# Redesigning a Minibinder, One Candidate at a Time

Target: winged helix-turn-helix transcriptional regulator from Megasphaera hexanoica

Target sequence: MPHHTTEMRQLILAFNRIDNVYYQFARNSSIGENKLILLYALNDGQGHSQKEISENWLLPRTTVNSIIKDLERDELITQAAIPGKRREKKIWLTDKGIAYANEALKVMYQCESGALDAVLQVYPSFVNSMKCFSRELEQRLKDMP

Starting binder, the first incumbent: GPINFLELSPEDKTDFLFYPRVIRRSLDLIARRKANGPEAGPVEAAEKLSDLRGLVRLARKNGDEALAQFAEYLIRELQ

Predicted complex (target, then binder):
């Protein structure tokens, strides 16, 4: 029997539960799962390229582009060229976009902040431990013959 | 023939990893509409239809007609 099979089952079930909670946030929103993910990705006070968003949040480039066009039409974002990159732009939320994103994400932010606060009280390294596990798992797959 | 993930371009690999979730969401929505009526989840349906059309394009670009036909079936169920 492989080591840690029980703990890994529990971890996988926890990931499945987390995914379902985020799906329920999307179902309870008025804007759809892909658009909600994109707003979450943009709502950190920084500029992001479409390529960066697509790769980090696992949304197709065409899906990202379509949503960005909608958000731009509604004046929720602005775009600016990246110096030295001919076809890449950085995307920022406008003040109107930030207000829109904060409202759309309000329930999600409240729930995830409360959950994370509770966990960090007992396990202050929780986020770093998760990041470490993800890197180790990925590396071991890459190292398989 | 079936898509071989390892032979996909980097961009198509990213797209391919997105679509298992789309399929799950589409099947869940189809089931909910059978139980609760065809008006359930209209925003979700519009989004999944758009996503599924992207899956048809990915599948056909890479020669996987069976996957394309499955995505077309899901589209018909949601329309």
């Amino acid at each position: 029997m492989p080591h840690h099979t029980t703990e890994m089952r529990q971890l996988i079930l926890a990931f499945n539960r987390i995914d379902n909670v985020y799906y329920q946030f999307a179902r309870n929103s008025s804007i759809g799962e892909n658009k909600l993910i994109l707003l979450y990705a943009l709502n950190d006070g920084q500029g992001h390229s479409q390529k960066e968003i697509s790769e980090n949040w696992l949304l197709p480039r065409t899906t990202v582009n379509s949503i960005i066009k909608d958000l731009e039409r509604d004046e929720l974002i602005t775009q600016a060229a990246i110096p030295g990159k001919r076809r890449e732009k950085k995307i920022w939320l406008t003040d109107k976009g930030i207000a829109y994103a904060n409202e759309a994400l309000k329930v999600m932010y409240q729930c995830e902040s409360g959950a994370l606060d509770a966990v960090l009280q007992v396990y202050p390294s929780f986020v770093n431990s998760m990041k470490c596990f993800s890197r180790e798992l990925e590396q071991r797959l890459k190292d398989m013959p | 023939g079936p898509i071989n993930f390892l032979e996909l371009s980097p961009e198509d690999k990213t797209d391919f990893l997105f679509y298992p979730r789309v399929i799950r969401r589409s099947l869940d929505l189809i089931a909910r509409r059978k139980a609760n009526g065809p008006e359930a989840g209209p925003v979700e349906a519009a989004e999944k239809l758009s996503d599924l059309r992207g899956l048809v394009r990915l599948a056909r670009k890479n020669g996987d007609e069976a996957l394309a036909q499955f995505a077309e079936y899901l589209i018909r169920e949601l329309q």

All structures and binding effects here are computed, not measured, and may be wrong.

## 1. Arginine 24 and arginine 25

Problem: Does changing arginine 24 to glutamate and arginine 25 to asparagine, both in the binder's helix 1, sacrifice binding strength?

Solution: Yes, a large loss is predicted, and the incumbent stays. In the incumbent, both arginines form salt bridges with the target's Asp19. Arg25 also pairs with the target's Glu33 and lies against its Tyr23. The model finds no reliable placement for the candidate, so its new contacts are unknown. A likely reason is charge: glutamate would repel the acidic Asp19, and asparagine cannot form a salt bridge.

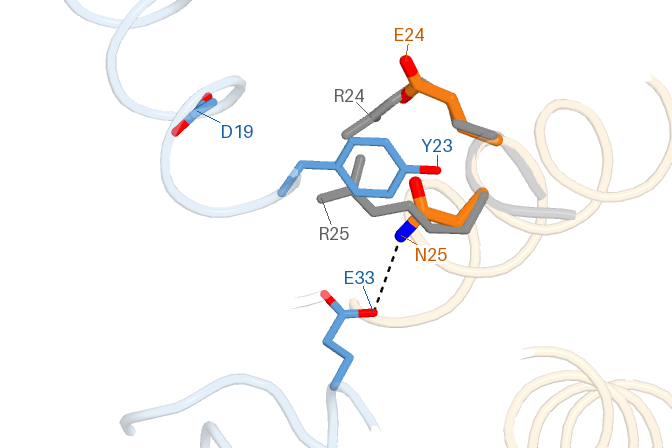
Arginine 24 to glutamate and arginine 25 to asparagine, with old side chains in gray, new ones in orange, and the target's Asp19, Tyr23 and Glu33 in blue. Here and below, any dashes link polar atoms that lie close in one sampled model; the text follows the consensus of the predictions, so the two can differ.

## 2. Glutamate 11, tyrosine 19 and glutamate 47

Problem: Summarise the binding consequence for the target of glutamate 11 to glutamine, tyrosine 19 to histidine and glutamate 47 to aspartate.

Solution: Greatly reduced predicted binding; the incumbent stays. In helix 1, Glu11 and Tyr19 only graze the target's Arg61 and Pro60. Glu47, in helix 2, does more: it sits against the target's Gly32, Glu33 and Asn34 and hydrogen-bonds to the backbone of the last two. The candidate's pose is unreliable. Aspartate keeps the charge but is shorter, so it may not reach that backbone as well, though the three substitutions cannot be separated.

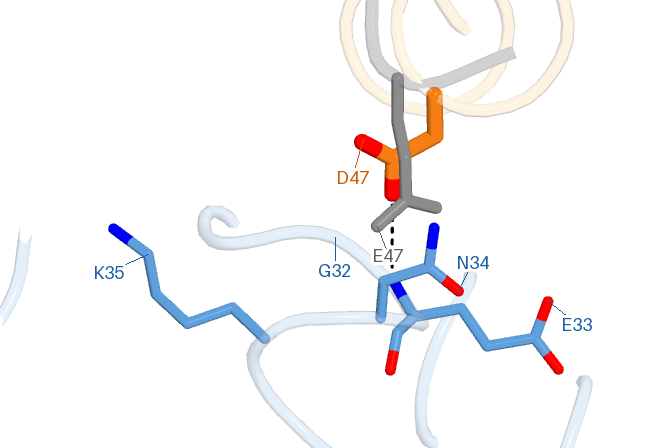
Glutamate 47 to aspartate, near the target's Gly32, Glu33, Asn34 and Lys35.

## 3. Phenylalanine 18 and glutamate 47

Problem: I need a binder at least as good as the incumbent. Does the candidate with phenylalanine 18 to threonine and glutamate 47 to lysine clear that bar?

Solution: No, it is predicted to fall far short, and the incumbent stays. Phe18, in helix 1, rests against the target's Asn34, Leu58, Leu59 and Pro60, while Glu47 holds the backbone of Glu33 and Asn34. No dependable pose shows what replaces these contacts. Threonine is smaller and more polar than phenylalanine, so it probably covers the greasy patch poorly. Lysine also reverses the charge at 47, and either substitution could be to blame.

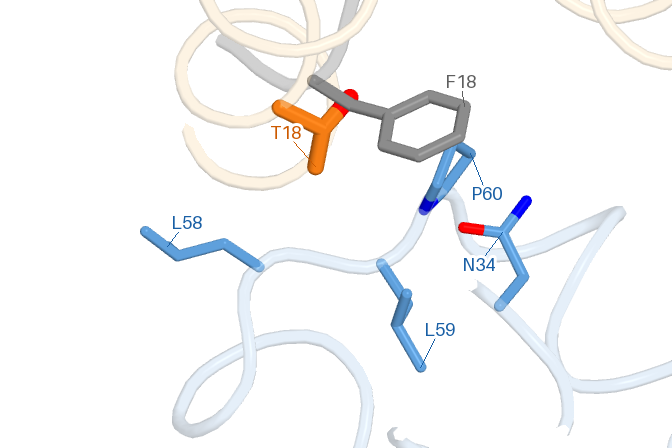
Phenylalanine 18 to threonine, near the target's Asn34, Leu58, Leu59 and Pro60.

## 4. Phenylalanine 18, arginine 25 and aspartate 28

Problem: Does combining phenylalanine 18 to methionine, arginine 25 to valine and aspartate 28 to phenylalanine sacrifice binding strength?

Solution: Yes, heavily, by prediction; the incumbent stays. All three residues lie in helix 1. Phe18 covers the target's Leu58, Leu59 and Pro60, Arg25 pairs with its Asp19 and Glu33, and Asp28 hydrogen-bonds to its Tyr23. The candidate has no trustworthy pose. Valine cannot replace arginine's charge beside two acids, which may explain part of the loss, but the shares of the three are unknown.

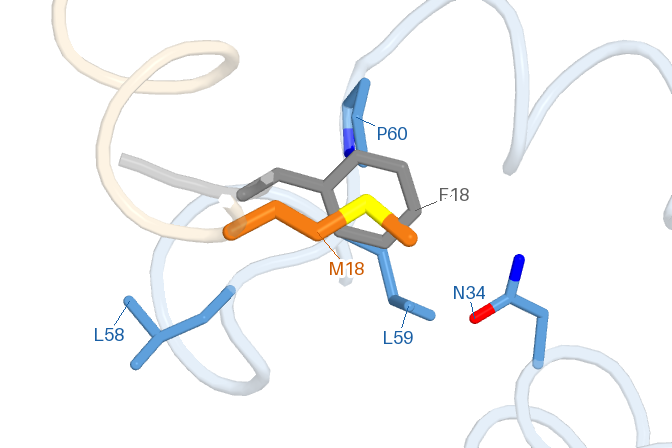
Phenylalanine 18 to methionine, near the target's Asn34, Leu58, Leu59 and Pro60.

## 5. Phenylalanine 18 and glutamate 47 again

Problem: Summarise the binding consequence for the target of phenylalanine 18 to tyrosine with glutamate 47 to glycine.

Solution: Greatly reduced predicted binding, so the incumbent stays. Tyrosine keeps the aromatic ring at 18 but adds a polar hydroxyl, which may sit badly near the target's Leu58 and Leu59. Glycine has no side chain with which to keep Glu47's hydrogen bonds to the backbone of the target's Glu33 and Asn34. The model gives no firm pose, and the pair leaves the blame shared.

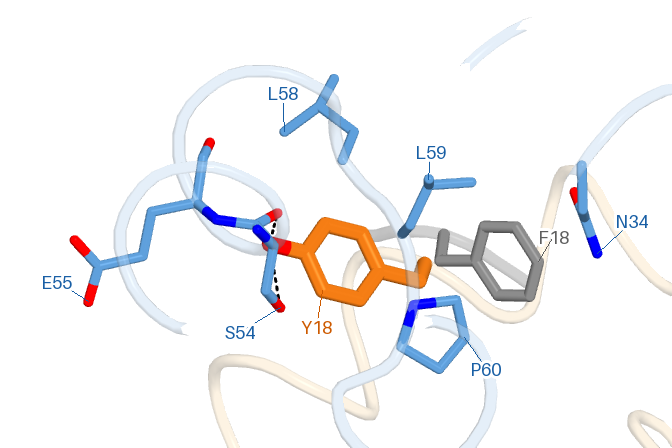
Phenylalanine 18 to tyrosine, near the target's Asn34, Ser54, Glu55, Leu58, Leu59 and Pro60.

## 6. Threonine 14 and phenylalanine 16

Problem: I need a binder at least as good as the incumbent. Does the candidate with threonine 14 to isoleucine and phenylalanine 16 to tyrosine clear that bar?

Solution: Yes, it is predicted to surpass it, and it becomes the new incumbent. Thr14, in helix 1, makes only slight contact with the target's Ser54. Ile14 settles against Ser54, Glu55 and Leu58. Residue 16 has no steady target contact before or after, and the unchanged Arg25 now also lies against the target's Glu33. Isoleucine's larger, greasier side chain plausibly suits Leu58, though tyrosine 16 may contribute.

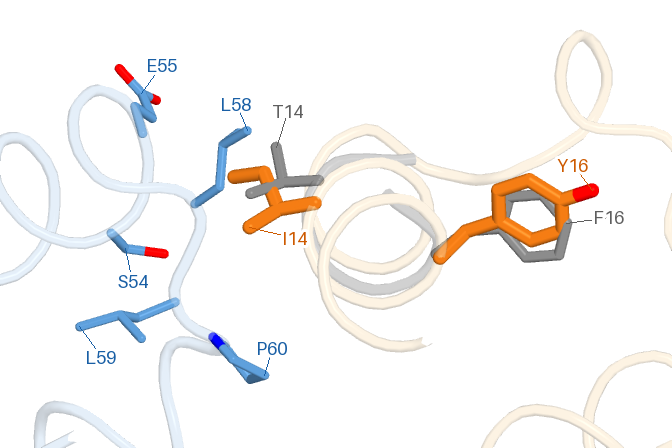
Threonine 14 to isoleucine and phenylalanine 16 to tyrosine, near the target's Ser54, Glu55, Leu58, Leu59 and Pro60.

## 7. Serine 9 and arginine 57

Problem: Does changing serine 9 to asparagine and arginine 57 to alanine sacrifice binding strength?

Solution: Yes, some strength is predicted to be lost, and the incumbent stays. Ser9 is in a loop and Arg57 in helix 2; neither position steadily touches the target in either design. The one recorded change is elsewhere: Arg25 no longer lies against the target's Glu33. How these substitutions would cause that is not clear from the contacts.

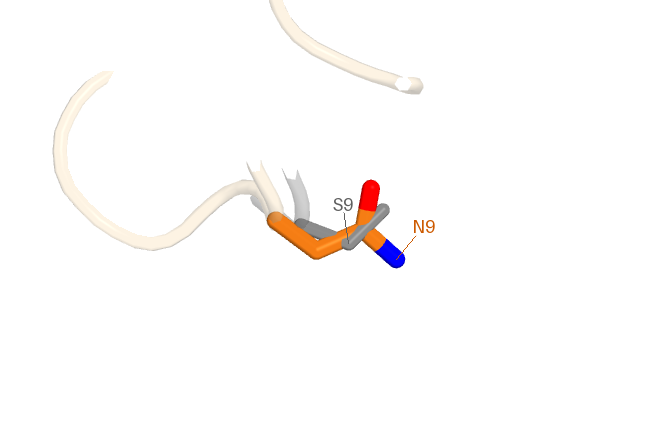
Serine 9 to asparagine, with no target residue close enough to be drawn.

## 8. Aspartate 28 and aspartate 51

Problem: Summarise the binding consequence for the target of aspartate 28 to tryptophan and aspartate 51 to threonine.

Solution: Greatly reduced predicted binding; the incumbent stays. In the incumbent, Asp28 in helix 1 hydrogen-bonds to the target's Tyr23 and forms a salt bridge with its Arg27, while Asp51 in helix 2 hydrogen-bonds to its Asn34. The candidate's pose is too uncertain to read. Tryptophan is much bulkier than aspartate and carries no charge for Arg27, so it may fit poorly, but threonine 51 could share the blame.

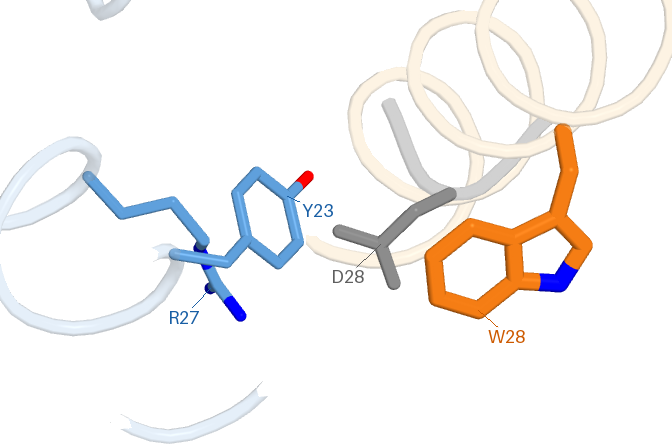
Aspartate 28 to tryptophan, laid onto the earlier design's pose near the target's Tyr23 and Arg27.

## 9. Valine 43 and arginine 57

Problem: I need a binder at least as good as the incumbent. Does the candidate with valine 43 to leucine and arginine 57 to alanine clear that bar?

Solution: No, it is predicted to fall short, and the incumbent stays. Val43, in helix 2, nestles against the target's Ile31. Leu43 reaches Ser30, Ile31 and Gly32, but only lightly. Both side chains are greasy, so leucine's extra size may be what loosens the fit. Arg57 has no steady target contact, yet its loss could also matter.

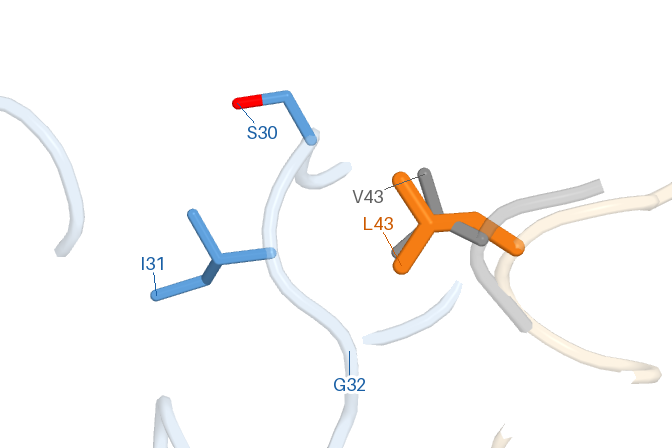
Valine 43 to leucine, near the target's Ser30, Ile31 and Gly32.

## 10. Phenylalanine 18 and arginine 32

Problem: Does combining phenylalanine 18 to leucine with arginine 32 to histidine sacrifice binding strength?

Solution: Yes, a large loss is predicted; the incumbent stays. Phe18 lies against the target's Asn34, Leu59 and Pro60. Arg32, also in helix 1, hydrogen-bonds to the target's Tyr23 and rests against Arg27 despite their like charges. No secure pose emerges for the candidate. Leucine is greasy but lacks the aromatic ring, which may matter at 18; histidine's part cannot be judged separately.

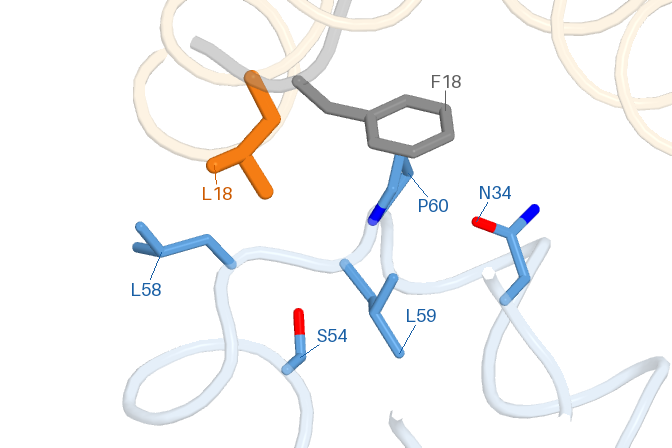
Phenylalanine 18 to leucine, near the target's Asn34, Ser54, Leu58, Leu59 and Pro60.

## 11. Aspartate 15 and tyrosine 19

Problem: Summarise the binding consequence for the target of aspartate 15 to methionine and tyrosine 19 to phenylalanine.

Solution: Greatly reduced predicted binding, so the incumbent stays. Both positions are in helix 1. Met15 still sits against the target's Pro60, as Asp15 does, while Phe19 gives up Tyr19's slight contact there. Nearby, Ile14 loses its contact with the target's Ser54. These are small changes, and they do not account for so large a drop.

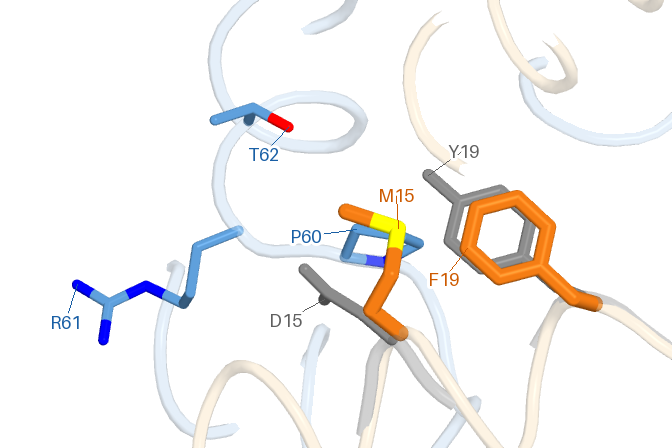
Aspartate 15 to methionine and tyrosine 19 to phenylalanine, near the target's Pro60, Arg61 and Thr62.

## 12. Aspartate 28 and alanine 66

Problem: I need a binder at least as good as the incumbent. Does the candidate with aspartate 28 to alanine and alanine 66 to glutamate clear that bar?

Solution: Yes, it is predicted to match it, but without a gain the incumbent stays. Ala28 still touches the target's Tyr23 but loses the hydrogen bond there and the salt bridge with Arg27. Residue 66, in helix 3, has no steady target contact. Meanwhile Leu17 and Phe18 gain contact with the target's Leu58, and Glu44 with its Tyr23. These gains may offset the lost polar contacts.

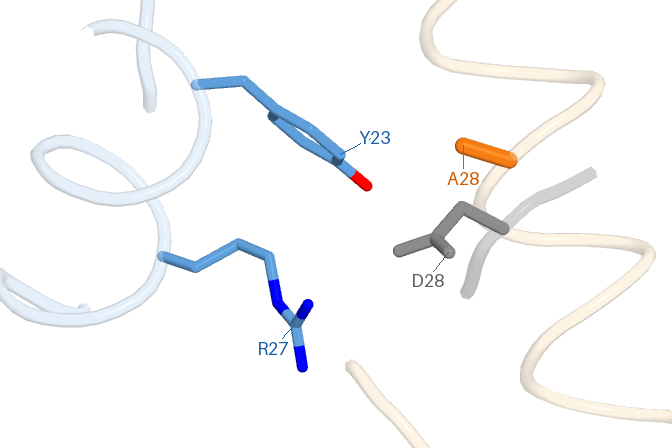
Aspartate 28 to alanine, near the target's Tyr23 and Arg27.

## 13. Proline 20, asparagine 62 and glutamate 77

Problem: Does combining proline 20 to alanine, asparagine 62 to glutamine and glutamate 77 to glutamine sacrifice binding strength?

Solution: No, strength is predicted to improve, and this candidate becomes the incumbent. The positions lie in helices 1, 2 and 3 respectively, and none steadily touches the target before or after. The contacts therefore leave the gain unexplained. Proline generally disfavors the interior of a helix, so alanine 20 may steady helix 1, but no single substitution can be credited.

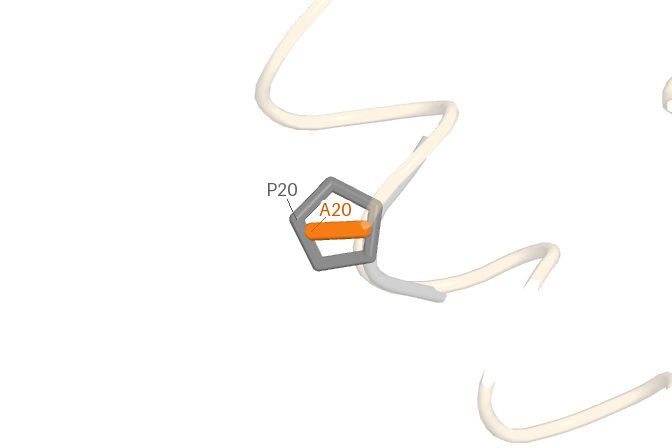
Proline 20 to alanine, with no target residue close enough to be drawn.

## 14. Leucine 29 and leucine 58

Problem: Summarise the binding consequence for the target of leucine 29 to alanine and the binder's own leucine 58 to phenylalanine.

Solution: Enhanced predicted binding; this candidate is the new incumbent. Neither position, one in helix 1 and the other in helix 2, steadily touches the target. Contacts shift around them instead. Asp28 loses its hydrogen bond to the target's Tyr23 and its salt bridge with Arg27. Arg32 trades a hydrogen bond to Tyr23 for one to Gln24, Pro38's backbone bonds to Arg27, and Glu44 bonds to the backbone of Glu33. The new hydrogen bonds may help, but how the substitutions produce them is unclear.

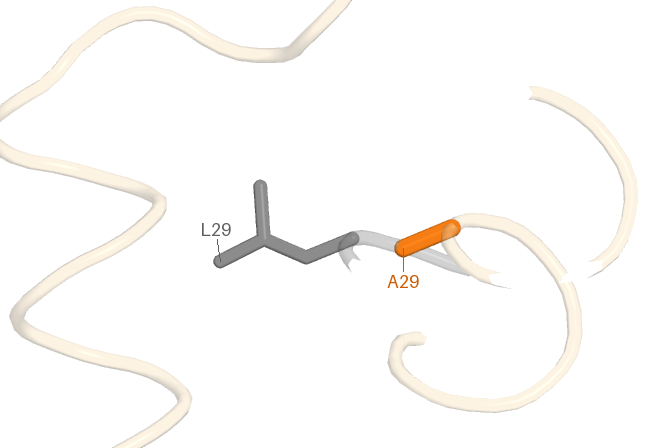
Leucine 29 to alanine, with no target residue close enough to be drawn.

## 15. Phenylalanine 18 and glutamate 39

Problem: I need a binder at least as good as the incumbent. Does the candidate with phenylalanine 18 to leucine and glutamate 39 to aspartate clear that bar?

Solution: No, it is predicted to fall far short, and the incumbent stays. Phe18 lies against the target's Asn34, Leu59 and Pro60; Glu39, in a loop, only brushes its Arg27. The candidate's pose cannot be trusted. Since aspartate keeps the charge at a marginal contact, the missing aromatic ring at 18 is the likelier cause, though not a proven one.

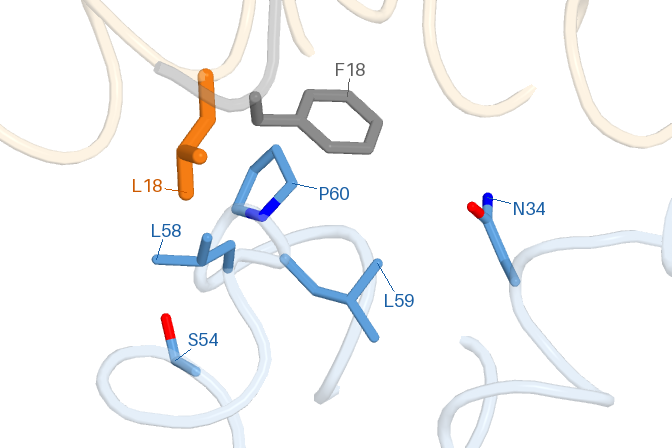
Phenylalanine 18 to leucine, near the target's Asn34, Ser54, Leu58, Leu59 and Pro60.

## 16. Alanine 40 and lysine 48

Problem: Does changing alanine 40 to leucine and lysine 48 to arginine sacrifice binding strength?

Solution: Yes, some loss is predicted, and the incumbent stays. Ala40, in a loop, sits against the target's Arg27; Leu40 touches Arg27 and Tyr23 only lightly. In helix 2, Lys48's salt bridge with the target's Glu33 gives way to Arg48's hydrogen bond to Tyr23. Arg32 and Glu44 also lose hydrogen bonds, to Gln24 and to the backbone of Glu33. Arginine keeps the positive charge, so the larger side chains may be disturbing the fit.

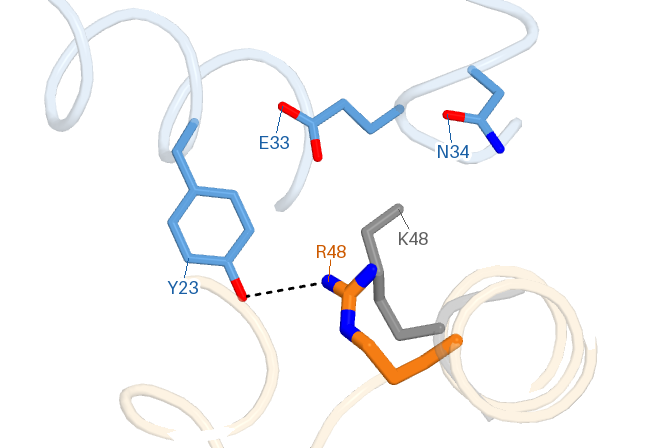
Lysine 48 to arginine, near the target's Tyr23, Glu33 and Asn34.

## 17. Arginine 25 and arginine 32

Problem: Summarise the binding consequence for the target of arginine 25 to tyrosine and arginine 32 to lysine.

Solution: Greatly reduced predicted binding; the incumbent stays. Tyr25 still rests against the target's Tyr23 and Glu33 and hydrogen-bonds to Glu33, but the salt bridges with Asp19 and Glu33 are gone. Lys32 loses the hydrogen bond to Gln24 and the contact with Arg27, while remaining near that like charge. Losing a positive charge beside two acids probably costs more than tyrosine's hydrogen bond returns.

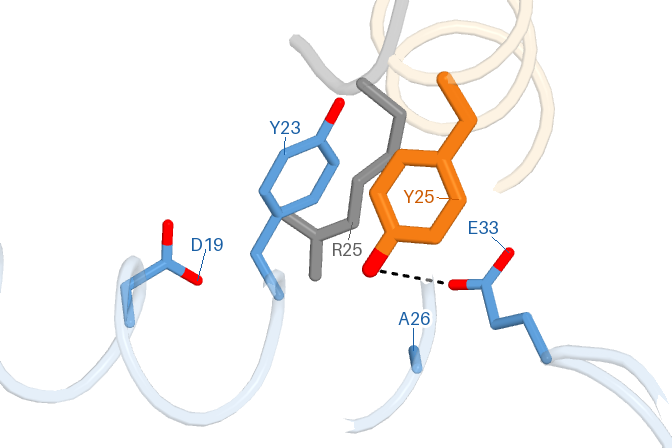
Arginine 25 to tyrosine, near the target's Asp19, Tyr23, Ala26 and Glu33.

## 18. Phenylalanine 18, arginine 24 and glutamate 47

Problem: I need a binder at least as good as the incumbent. Does the candidate with phenylalanine 18 to tryptophan, arginine 24 to tyrosine and glutamate 47 to aspartate clear that bar?

Solution: No, it is predicted to fall far short, and the incumbent stays. Trp18 keeps Phe18's contacts and adds the target's Ile37. Tyr24, however, loses the salt bridge with Asp19, and Asp47 keeps a hydrogen bond only to the backbone of Glu33, not Asn34. Ile14 and Leu17 also lose contacts. The lost charge pairing and the shorter acid may outweigh what tryptophan adds.

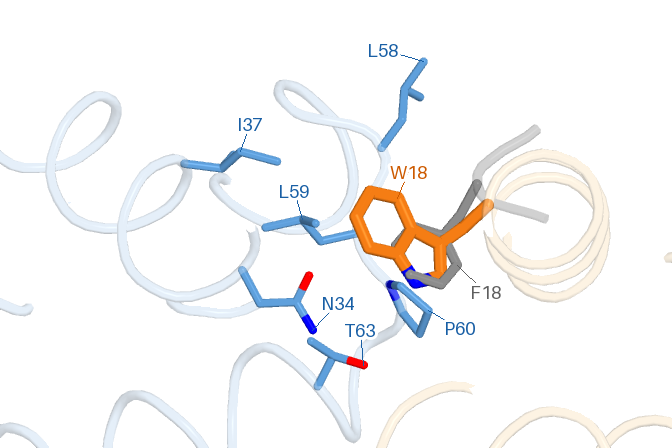
Phenylalanine 18 to tryptophan, near the target's Asn34, Ile37, Leu58, Leu59, Pro60 and Thr63.

## The best candidate

The incumbent from candidate 14 finishes best, with far stronger predicted binding than the starting design. It carries isoleucine 14, tyrosine 16, alanine 20, alanine 29, phenylalanine 58, glutamine 62 and glutamine 77.

Final sequence: GPINFLELSPEDKIDYLFYARVIRRSLDAIARRKANGPEAGPVEAAEKLSDLRGLVRFARKQGDEALAQFAEYLIRQLQ

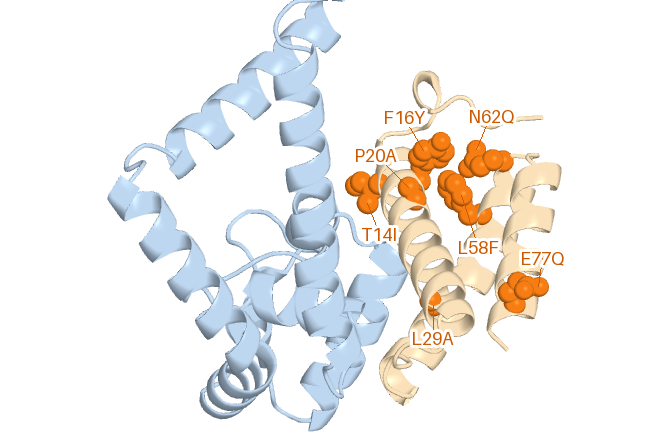
The whole final complex, with the target in pale blue, the binder in pale orange, and the side chains that differ from the start as orange spheres.

## What this target wants from a binder

The predictions favor positive charge facing the target's Asp19 and Glu33. Arg24 and Arg25 supply it, with Arg21 and Lys48 also pairing with Glu33. Every candidate that removes the charge at 24 or 25 is predicted to do far worse, though always with other substitutions present.

Near the target's Leu58, Leu59 and Pro60, they favor greasy side chains: phenylalanine at 18 and isoleucine at 14. Threonine, methionine, tyrosine, leucine and tryptophan at 18 all accompany large predicted losses, so keep phenylalanine, remembering that none was tested alone.

On helix 2, keep glutamate at 47, where it bonds to the backbone of the target's Glu33 and Asn34; aspartate, glycine and lysine all appear in failing combinations. Valine 43 and lysine 48 also look better left alone, with less certainty. Position 28 tolerates alanine, while bulky aromatics there appear only in poor candidates.

Finally, look beyond the contacts. Substitutions that never touch the target accompany both predicted gains and losses, so an untouched position is not necessarily a neutral one.